The target is a cytoplasmic protein from Enterococcus, with this sequence: MKDKNVFNYFKQMYADKAEYKEQMAELKKLPHDYQVVYKEIQNFLWEFTAGSGMDMLEPMYELLAFFQEGANNQVPILDLVGEDVGEFAENMLHEIQAKTRINELKRKMNERVAKEINKEK

The binder is a nanobody (VHH) of 118 residues, which starts as: QVQLVESGGGLVQPGGSLRLSCAASGFTLNNDLHIWVRQAPGKGPEWIAYIKNSRIKYRDDSTKGRFTISRDNAKNTLYLQMTSLKPEDTALYYCARFPLSRSRKAYRGPGTQVTVSS

The site is largely helical. Target residues Leu63, Phe66, Leu80, Phe88 and Met92 supply hydrophobic surface, while Glu62, Glu69, Asp79 and Glu95 supply negative charge. After target Asn73, a short loop runs from Gln74 to Pro76. The nanobody meets this site with its three CDR loops and part of its framework. Residues are numbered sequentially along each chain, without an antibody numbering scheme.

All structures and outcomes here are computed, and none has been confirmed by experiment. Each mutant carries one swap and is compared with the template, meaning the best design up to that point.

## Mutant 1: F98W

The F98W swap in CDR3 is disfavored by the calculation. In the template, binder Phe98 lies against target Phe66, Glu69, Gly70 and Leu80. With tryptophan there, no reliable model of the complex emerges. The larger ring may not fit a space that suits phenylalanine, and Phe98 stays.

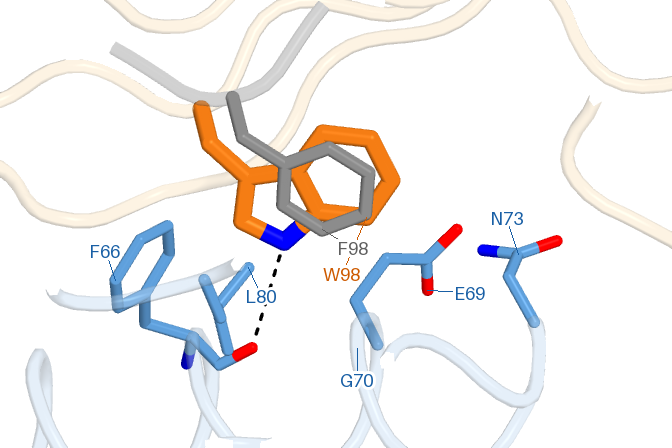
F98W is shown with the old side chain in gray, the new one in orange, and target Phe66, Glu69, Gly70, Asn73 and Leu80 in blue. These views use one predicted model apiece and draw its polar contacts as dashes; the description keeps to bonds found in a majority of the models.

## Mutant 2: R104L

R104L, also in CDR3, leaves predicted binding about the same. Binder Arg104 rests on target Phe66, Phe88 and Met92 and forms a salt bridge with Glu95. Leucine keeps those hydrophobic partners and adds target Leu63, but the salt bridge goes, as does the backbone hydrogen bond from binder Arg102 to Glu95. Elsewhere, binder Trp47 gains a backbone hydrogen bond with target Asn73, and binder Arg59 settles against target Gln74. Gains and losses appear to cancel, and the template keeps Arg104.

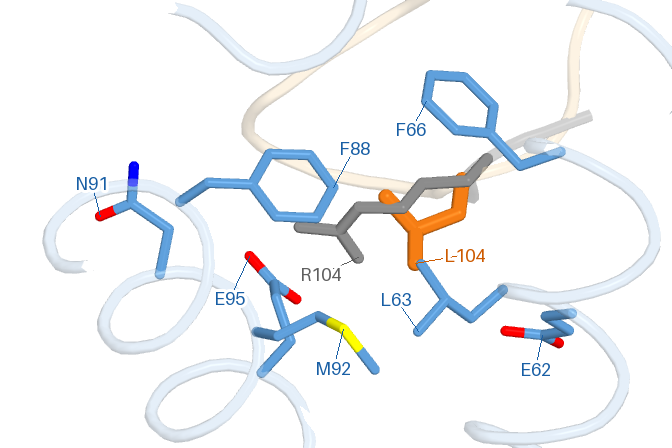
R104L is shown among target residues including Leu63, Phe66, Phe88, Met92 and Glu95.

## Mutant 3: K52Y

The CDR2 mutant K52Y is expected to be a weaker binder. Binder Lys52 donates a hydrogen bond to the backbone of target Asp79, whereas the tyrosine mutant cannot be placed with confidence. A rigid, neutral ring is probably a poor substitute for a flexible, positive side chain beside an acidic residue.

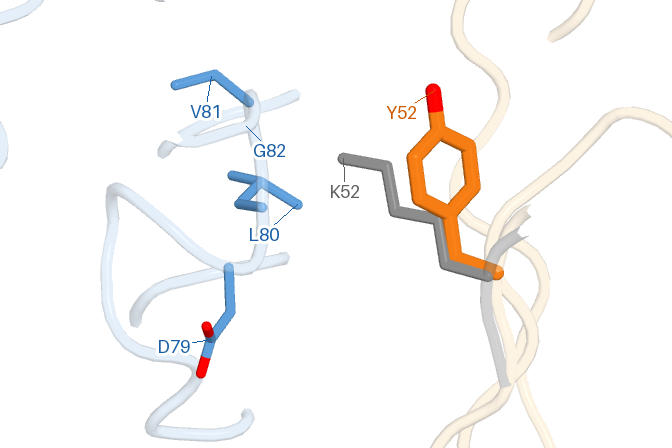
K52Y is laid onto the template's pose, near target Asp79, Leu80, Val81 and Gly82.

## Mutant 4: R104E

R104E is predicted to diminish binding. The mutant's position on the target is uncertain, so any explanation must come from the template. Glutamate would put a negative charge near target Glu95, where arginine forms a salt bridge, and would offer less nonpolar surface to target Phe66, Phe88 and Met92.

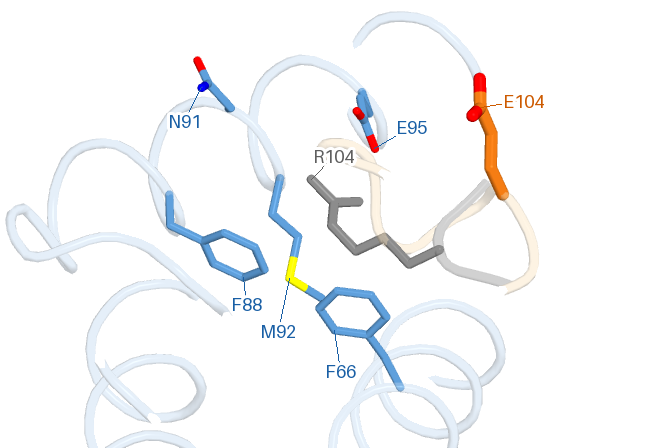
R104E appears with target Phe66, Phe88, Asn91, Met92 and Glu95.

## Mutant 5: R104Q

The calculation also disfavors R104Q, which yields no dependable complex. Glutamine is neutral, so charge repulsion cannot be the whole story at this position. A plausible reading is that leucine makes up for the missing salt bridge through hydrophobic contact, while a polar amide cannot.

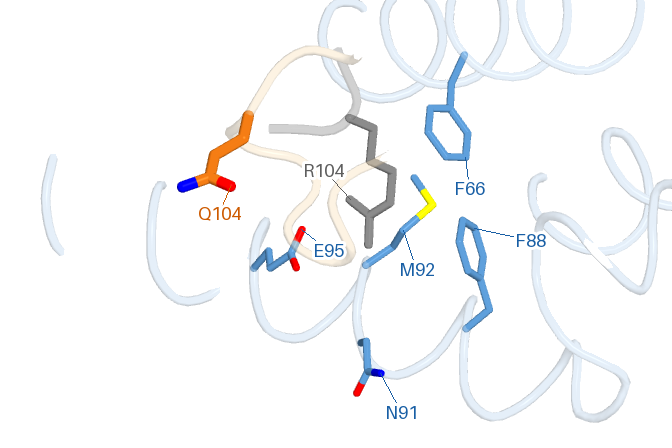
R104Q is overlaid on the template's pose, with target Phe66, Phe88, Met92 and Glu95.

## Mutant 6: K52I

With K52I, the nanobody is expected to bind more weakly, and its docking is unresolved. The isoleucine side chain cannot donate the hydrogen bond that lysine makes to the backbone of target Asp79. Taken with the tyrosine result, this suggests that the position depends on lysine's reach and charged tip.

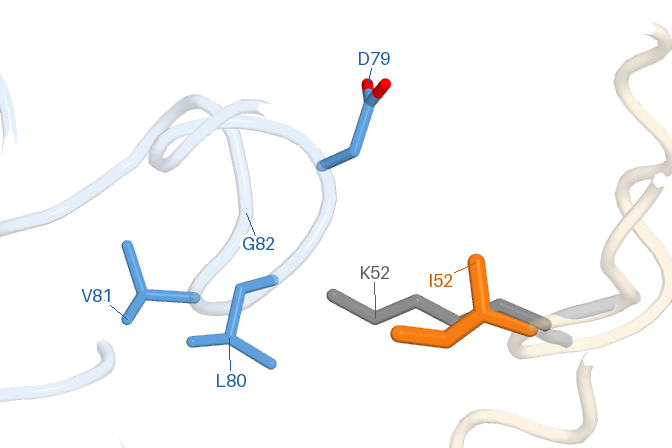
K52I is placed on the template's pose beside target Asp79 through Gly82.

## Mutant 7: L33W

L33W in CDR1 is disfavored by the calculation. Binder Leu33 makes a hydrophobic contact with target Leu80, but the mutant has no well-defined binding arrangement. Tryptophan is also hydrophobic, so its bulk or shape is the likelier problem.

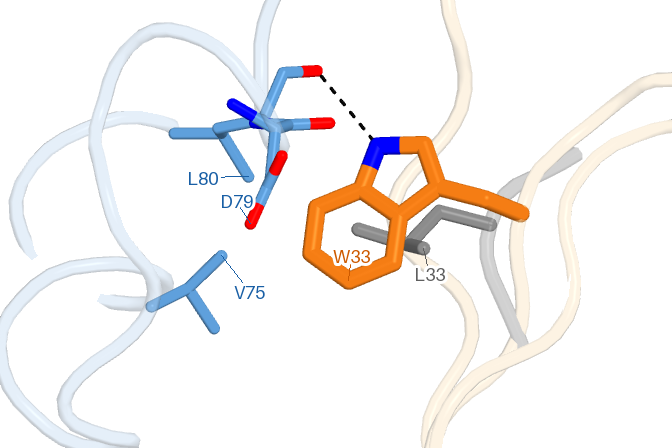
L33W is drawn with target Val75, Asp79 and Leu80.

## Mutant 8: R59Q

Predicted binding falls with R59Q in CDR2. Binder Arg59 only grazes target Gln74, yet the glutamine mutant gives no trustworthy complex. So light a contact does not explain the result, although losing a positive charge against an acidic site may contribute.

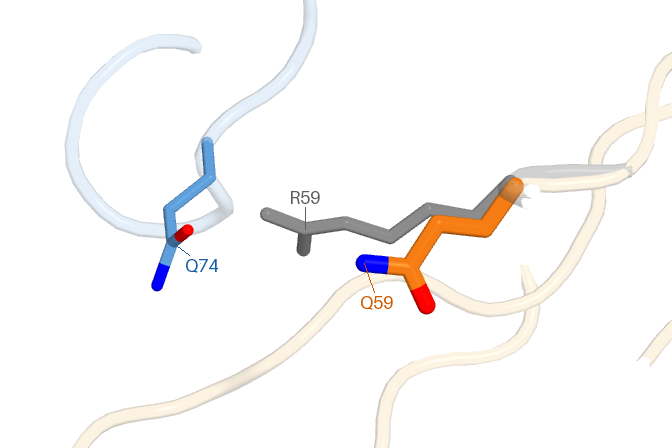
R59Q is superimposed on the template's pose next to target Gln74.

## Mutant 9: L33V

The L33V mutant is expected to be a weaker binder, and its placement is uncertain. Valine is shorter than leucine and branches closer to the backbone, so it may not meet target Leu80 as well. Both a larger and a smaller hydrophobic residue fare worse here, which points to a need for a particular fit.

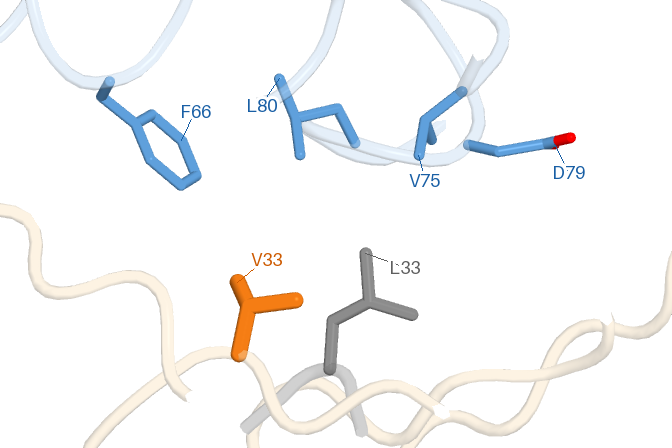
L33V appears alongside target Phe66, Val75, Asp79 and Leu80.

## Mutant 10: Y50P

Y50P in CDR2 is predicted to diminish binding. Binder Tyr50 both leans on target Asp79 and hydrogen-bonds to it, while the mutant has no convincing bound structure. Proline lacks the aromatic ring and the hydroxyl. It also removes a backbone NH and may distort the strand that supports this loop.

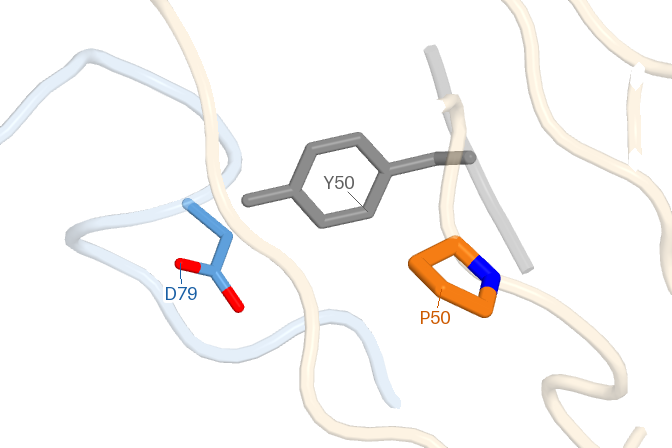
Y50P is laid onto the template's pose with target Asp79.

## Mutant 11: K57F

The calculation disfavors K57F, another CDR2 swap. Binder Lys57 lies against target Asp79 and forms a salt bridge with it. Phenylalanine cannot pair with a carboxylate in that way, which may be why the mutant is not reliably docked. The starting design is still the template.

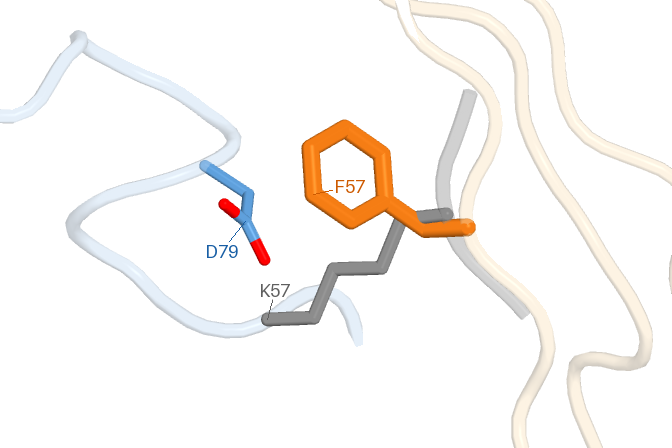
K57F is shown beside target Asp79.

## Mutant 12: R104P

R104P is expected to give a weaker binder, and no clear binding mode emerges. Proline is probably too short to cover target Phe66, Phe88 and Met92 as arginine does, and it has no charge to offer Glu95. Its constrained backbone could also reshape CDR3.

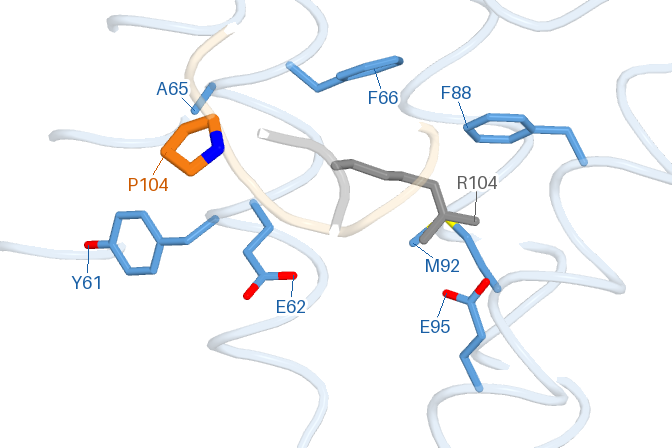
R104P is overlaid on the template's pose among target residues including Glu62, Phe66, Phe88, Met92 and Glu95.

## Mutant 13: R102N

R102N in CDR3 is predicted to boost binding. Binder Arg102 hydrogen-bonds to target Glu95 through its backbone, and Asn102 does the same. A backbone contact can survive a change of side chain, but it does not account for the gain. Notice that this swap removes a positive charge, so a simple rule of more positive charge against an acidic site does not hold. Asn102 joins the template.

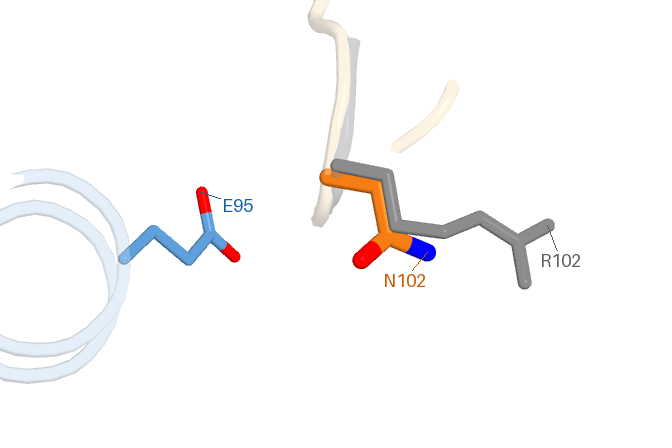
R102N is drawn with target Glu95.

## Mutant 14: H34D

The CDR1 swap H34D is favored by the calculation. Neither histidine nor aspartate makes a consistent contact with the target. Elsewhere, binder Leu100 picks up a contact with target Phe66 that the starting design also shows, binder Trp47 stops resting on target Gln74, and binder Tyr50 loses its hydrogen bond to target Asp79. These shifts do not explain the gain, which may arise indirectly from how the binder's loops sit. The template now carries Asp34 and Asn102.

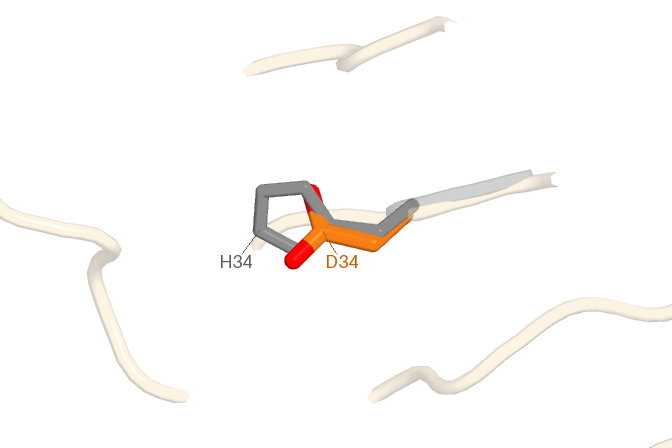
H34D is shown with no target residue close enough to be drawn.

## Mutant 15: P99R

The P99R mutant, changed in CDR3, is expected to be a stronger binder. Arginine, like proline before it, only brushes target Phe66, and the differences lie elsewhere. Neighboring binder Leu100 now reaches target Phe88, binder Trp47 returns to target Gln74, and binder Tyr50 recovers its hydrogen bond to target Asp79. Removing proline's backbone constraint may let the loop settle more closely. Arg99 is carried forward with Asp34 and Asn102.

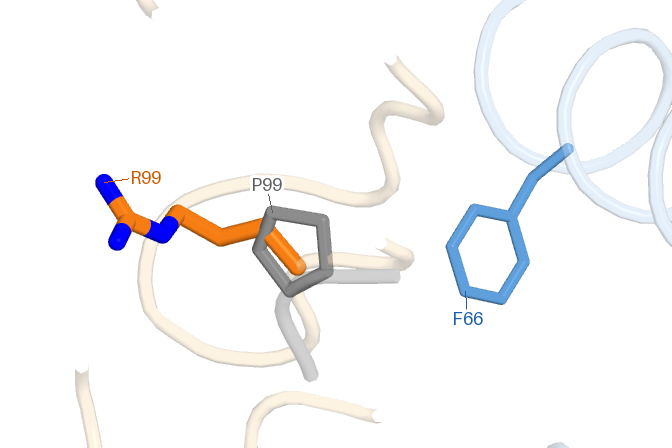
P99R appears next to target Phe66.

## Mutant 16: R104Y

R104Y is predicted to diminish binding. In this template, binder Arg104 contacts target Leu63, Phe66, Phe88 and Met92 and forms its salt bridge with Glu95. Tyrosine keeps Phe66, Phe88 and Met92 but loses Leu63, and it meets Glu95 through packing and a hydrogen bond. Binder Arg59 also gains a hydrogen bond to target Gln74. These additions apparently fall short of replacing both the salt bridge and the Leu63 contact, which leucine makes in the earlier mutant. Arg104 stays.

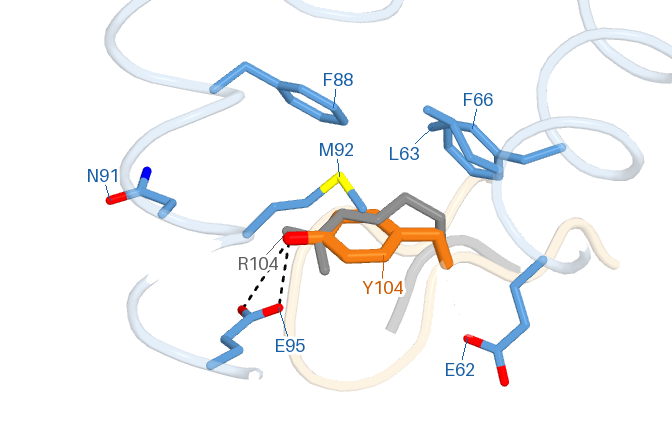
R104Y is shown among target residues including Leu63, Phe66, Phe88, Met92 and Glu95.

## Mutant 17: F98Y

F98Y is disfavored by the calculation. The ring still lies against target Phe66, Glu69, Gly70 and Leu80, and its new hydroxyl hydrogen-bonds to target Asn73 and the backbone of Glu69. Backbone hydrogen bonds also appear from binder Trp47 to target Asn73 and from binder Arg104 to target Glu62. However, Trp47 loses its packing against target Gln74, and Arg104 leaves target Leu63.

More hydrogen bonds need not make a better interface. Polar groups must give up water to form them, and that cost, together with the lost packing, may outweigh the benefit. The template keeps Phe98.

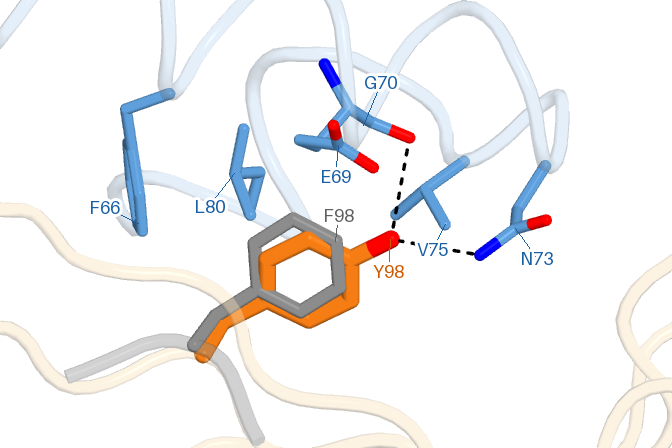
F98Y is drawn with target Phe66, Glu69, Gly70, Asn73, Val75 and Leu80.

## Mutant 18: L33I

Weaker binding is predicted for L33I. Isoleucine touches target Leu80 just as leucine does, so the contacts alone do not explain the difference. Because the two are isomers, the likely cause is shape, with isoleucine branching next to the backbone as valine does.

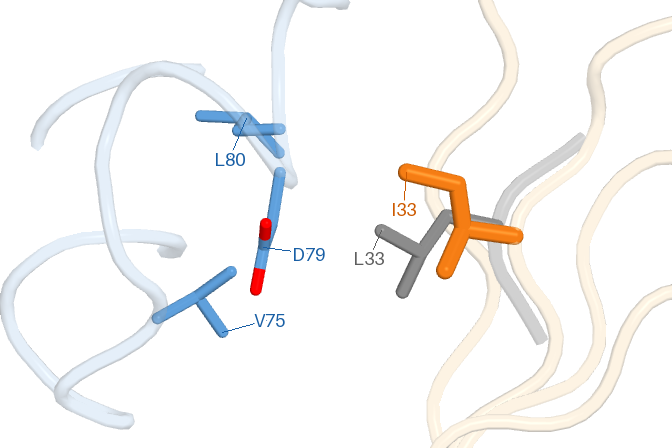
L33I appears with target Val75, Asp79 and Leu80.

## Mutant 19: L33Y

The L33Y mutant is expected to be a much weaker binder. Where the template holds binder Leu33 against target Leu80, the mutant cannot be positioned with any confidence. A large ring with a polar tip probably fits poorly in a space suited to leucine, in line with the tryptophan, valine and isoleucine results. Leu33 is retained.

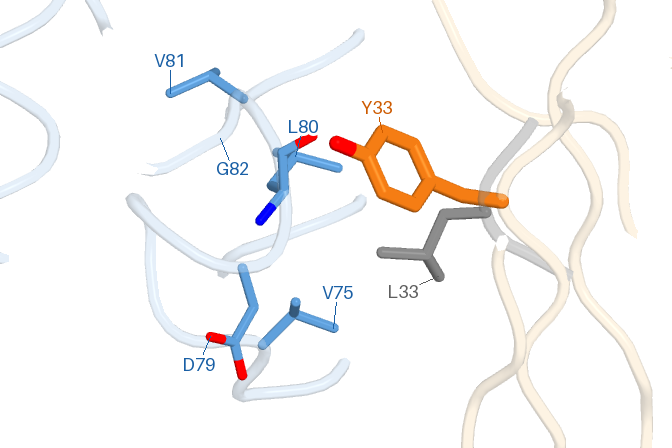
L33Y is laid onto the template's pose near target Val75 and Asp79 through Gly82.

## What the predictions favor

The best design combines H34D, P99R and R102N. It is predicted to bind far better than the starting design, and its interface is modelled with confidence.

Its sequence is: QVQLVESGGGLVQPGGSLRLSCAASGFTLNNDLDIWVRQAPGKGPEWIAYIKNSRIKYRDDSTKGRFTISRDNAKNTLYLQMTSLKPEDTALYYCARFRLSNSRKAYRGPGTQVTVSS

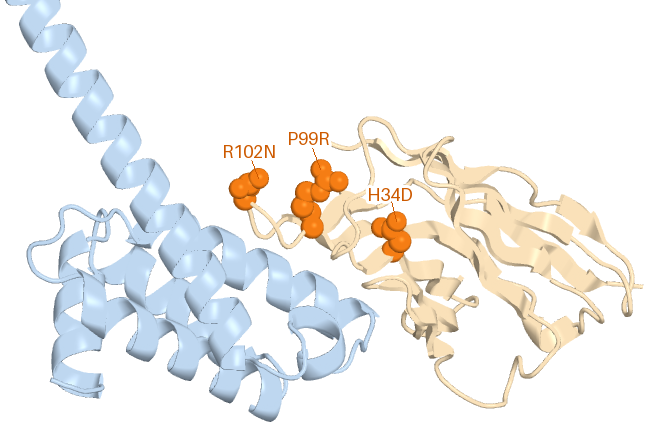
The whole final complex is shown with the target in pale blue, the binder in pale orange, and the side chains that differ from the start as orange spheres.

The predictions favor a CDR3 that covers the target's hydrophobic surface. Binder Phe98 spans target Phe66, Glu69, Gly70 and Leu80, and is preferred to tyrosine or tryptophan. Binder Leu100 lies on target Phe66 and Phe88. Binder position 104 suits arginine, which combines nonpolar contact with a salt bridge to target Glu95. Leucine does about as well in the starting design, while glutamate, glutamine, proline and tyrosine are disfavored.

Around target Asp79 and Leu80, the calculation favors keeping binder Tyr50 and Lys52 as hydrogen bond donors, Lys57 as a salt bridge partner, and Leu33 for its hydrophobic shape. Binder framework residues Val37, Pro45, Trp47 and Tyr94 hold the target stretch from Asn73 to Pro76, although no swap tests them.

The favored swaps fall where the side chain itself makes little or no contact with the target, giving Asp34, Arg99 and Asn102. Light contact does not guarantee freedom to change, however, since binder Arg59 is preferred to glutamine. At the main contacts, the predictions argue against enlarging Phe98, resizing or reshaping Leu33, replacing Lys52 or Lys57 with hydrophobic or aromatic residues, and placing proline at binder position 50 or 104.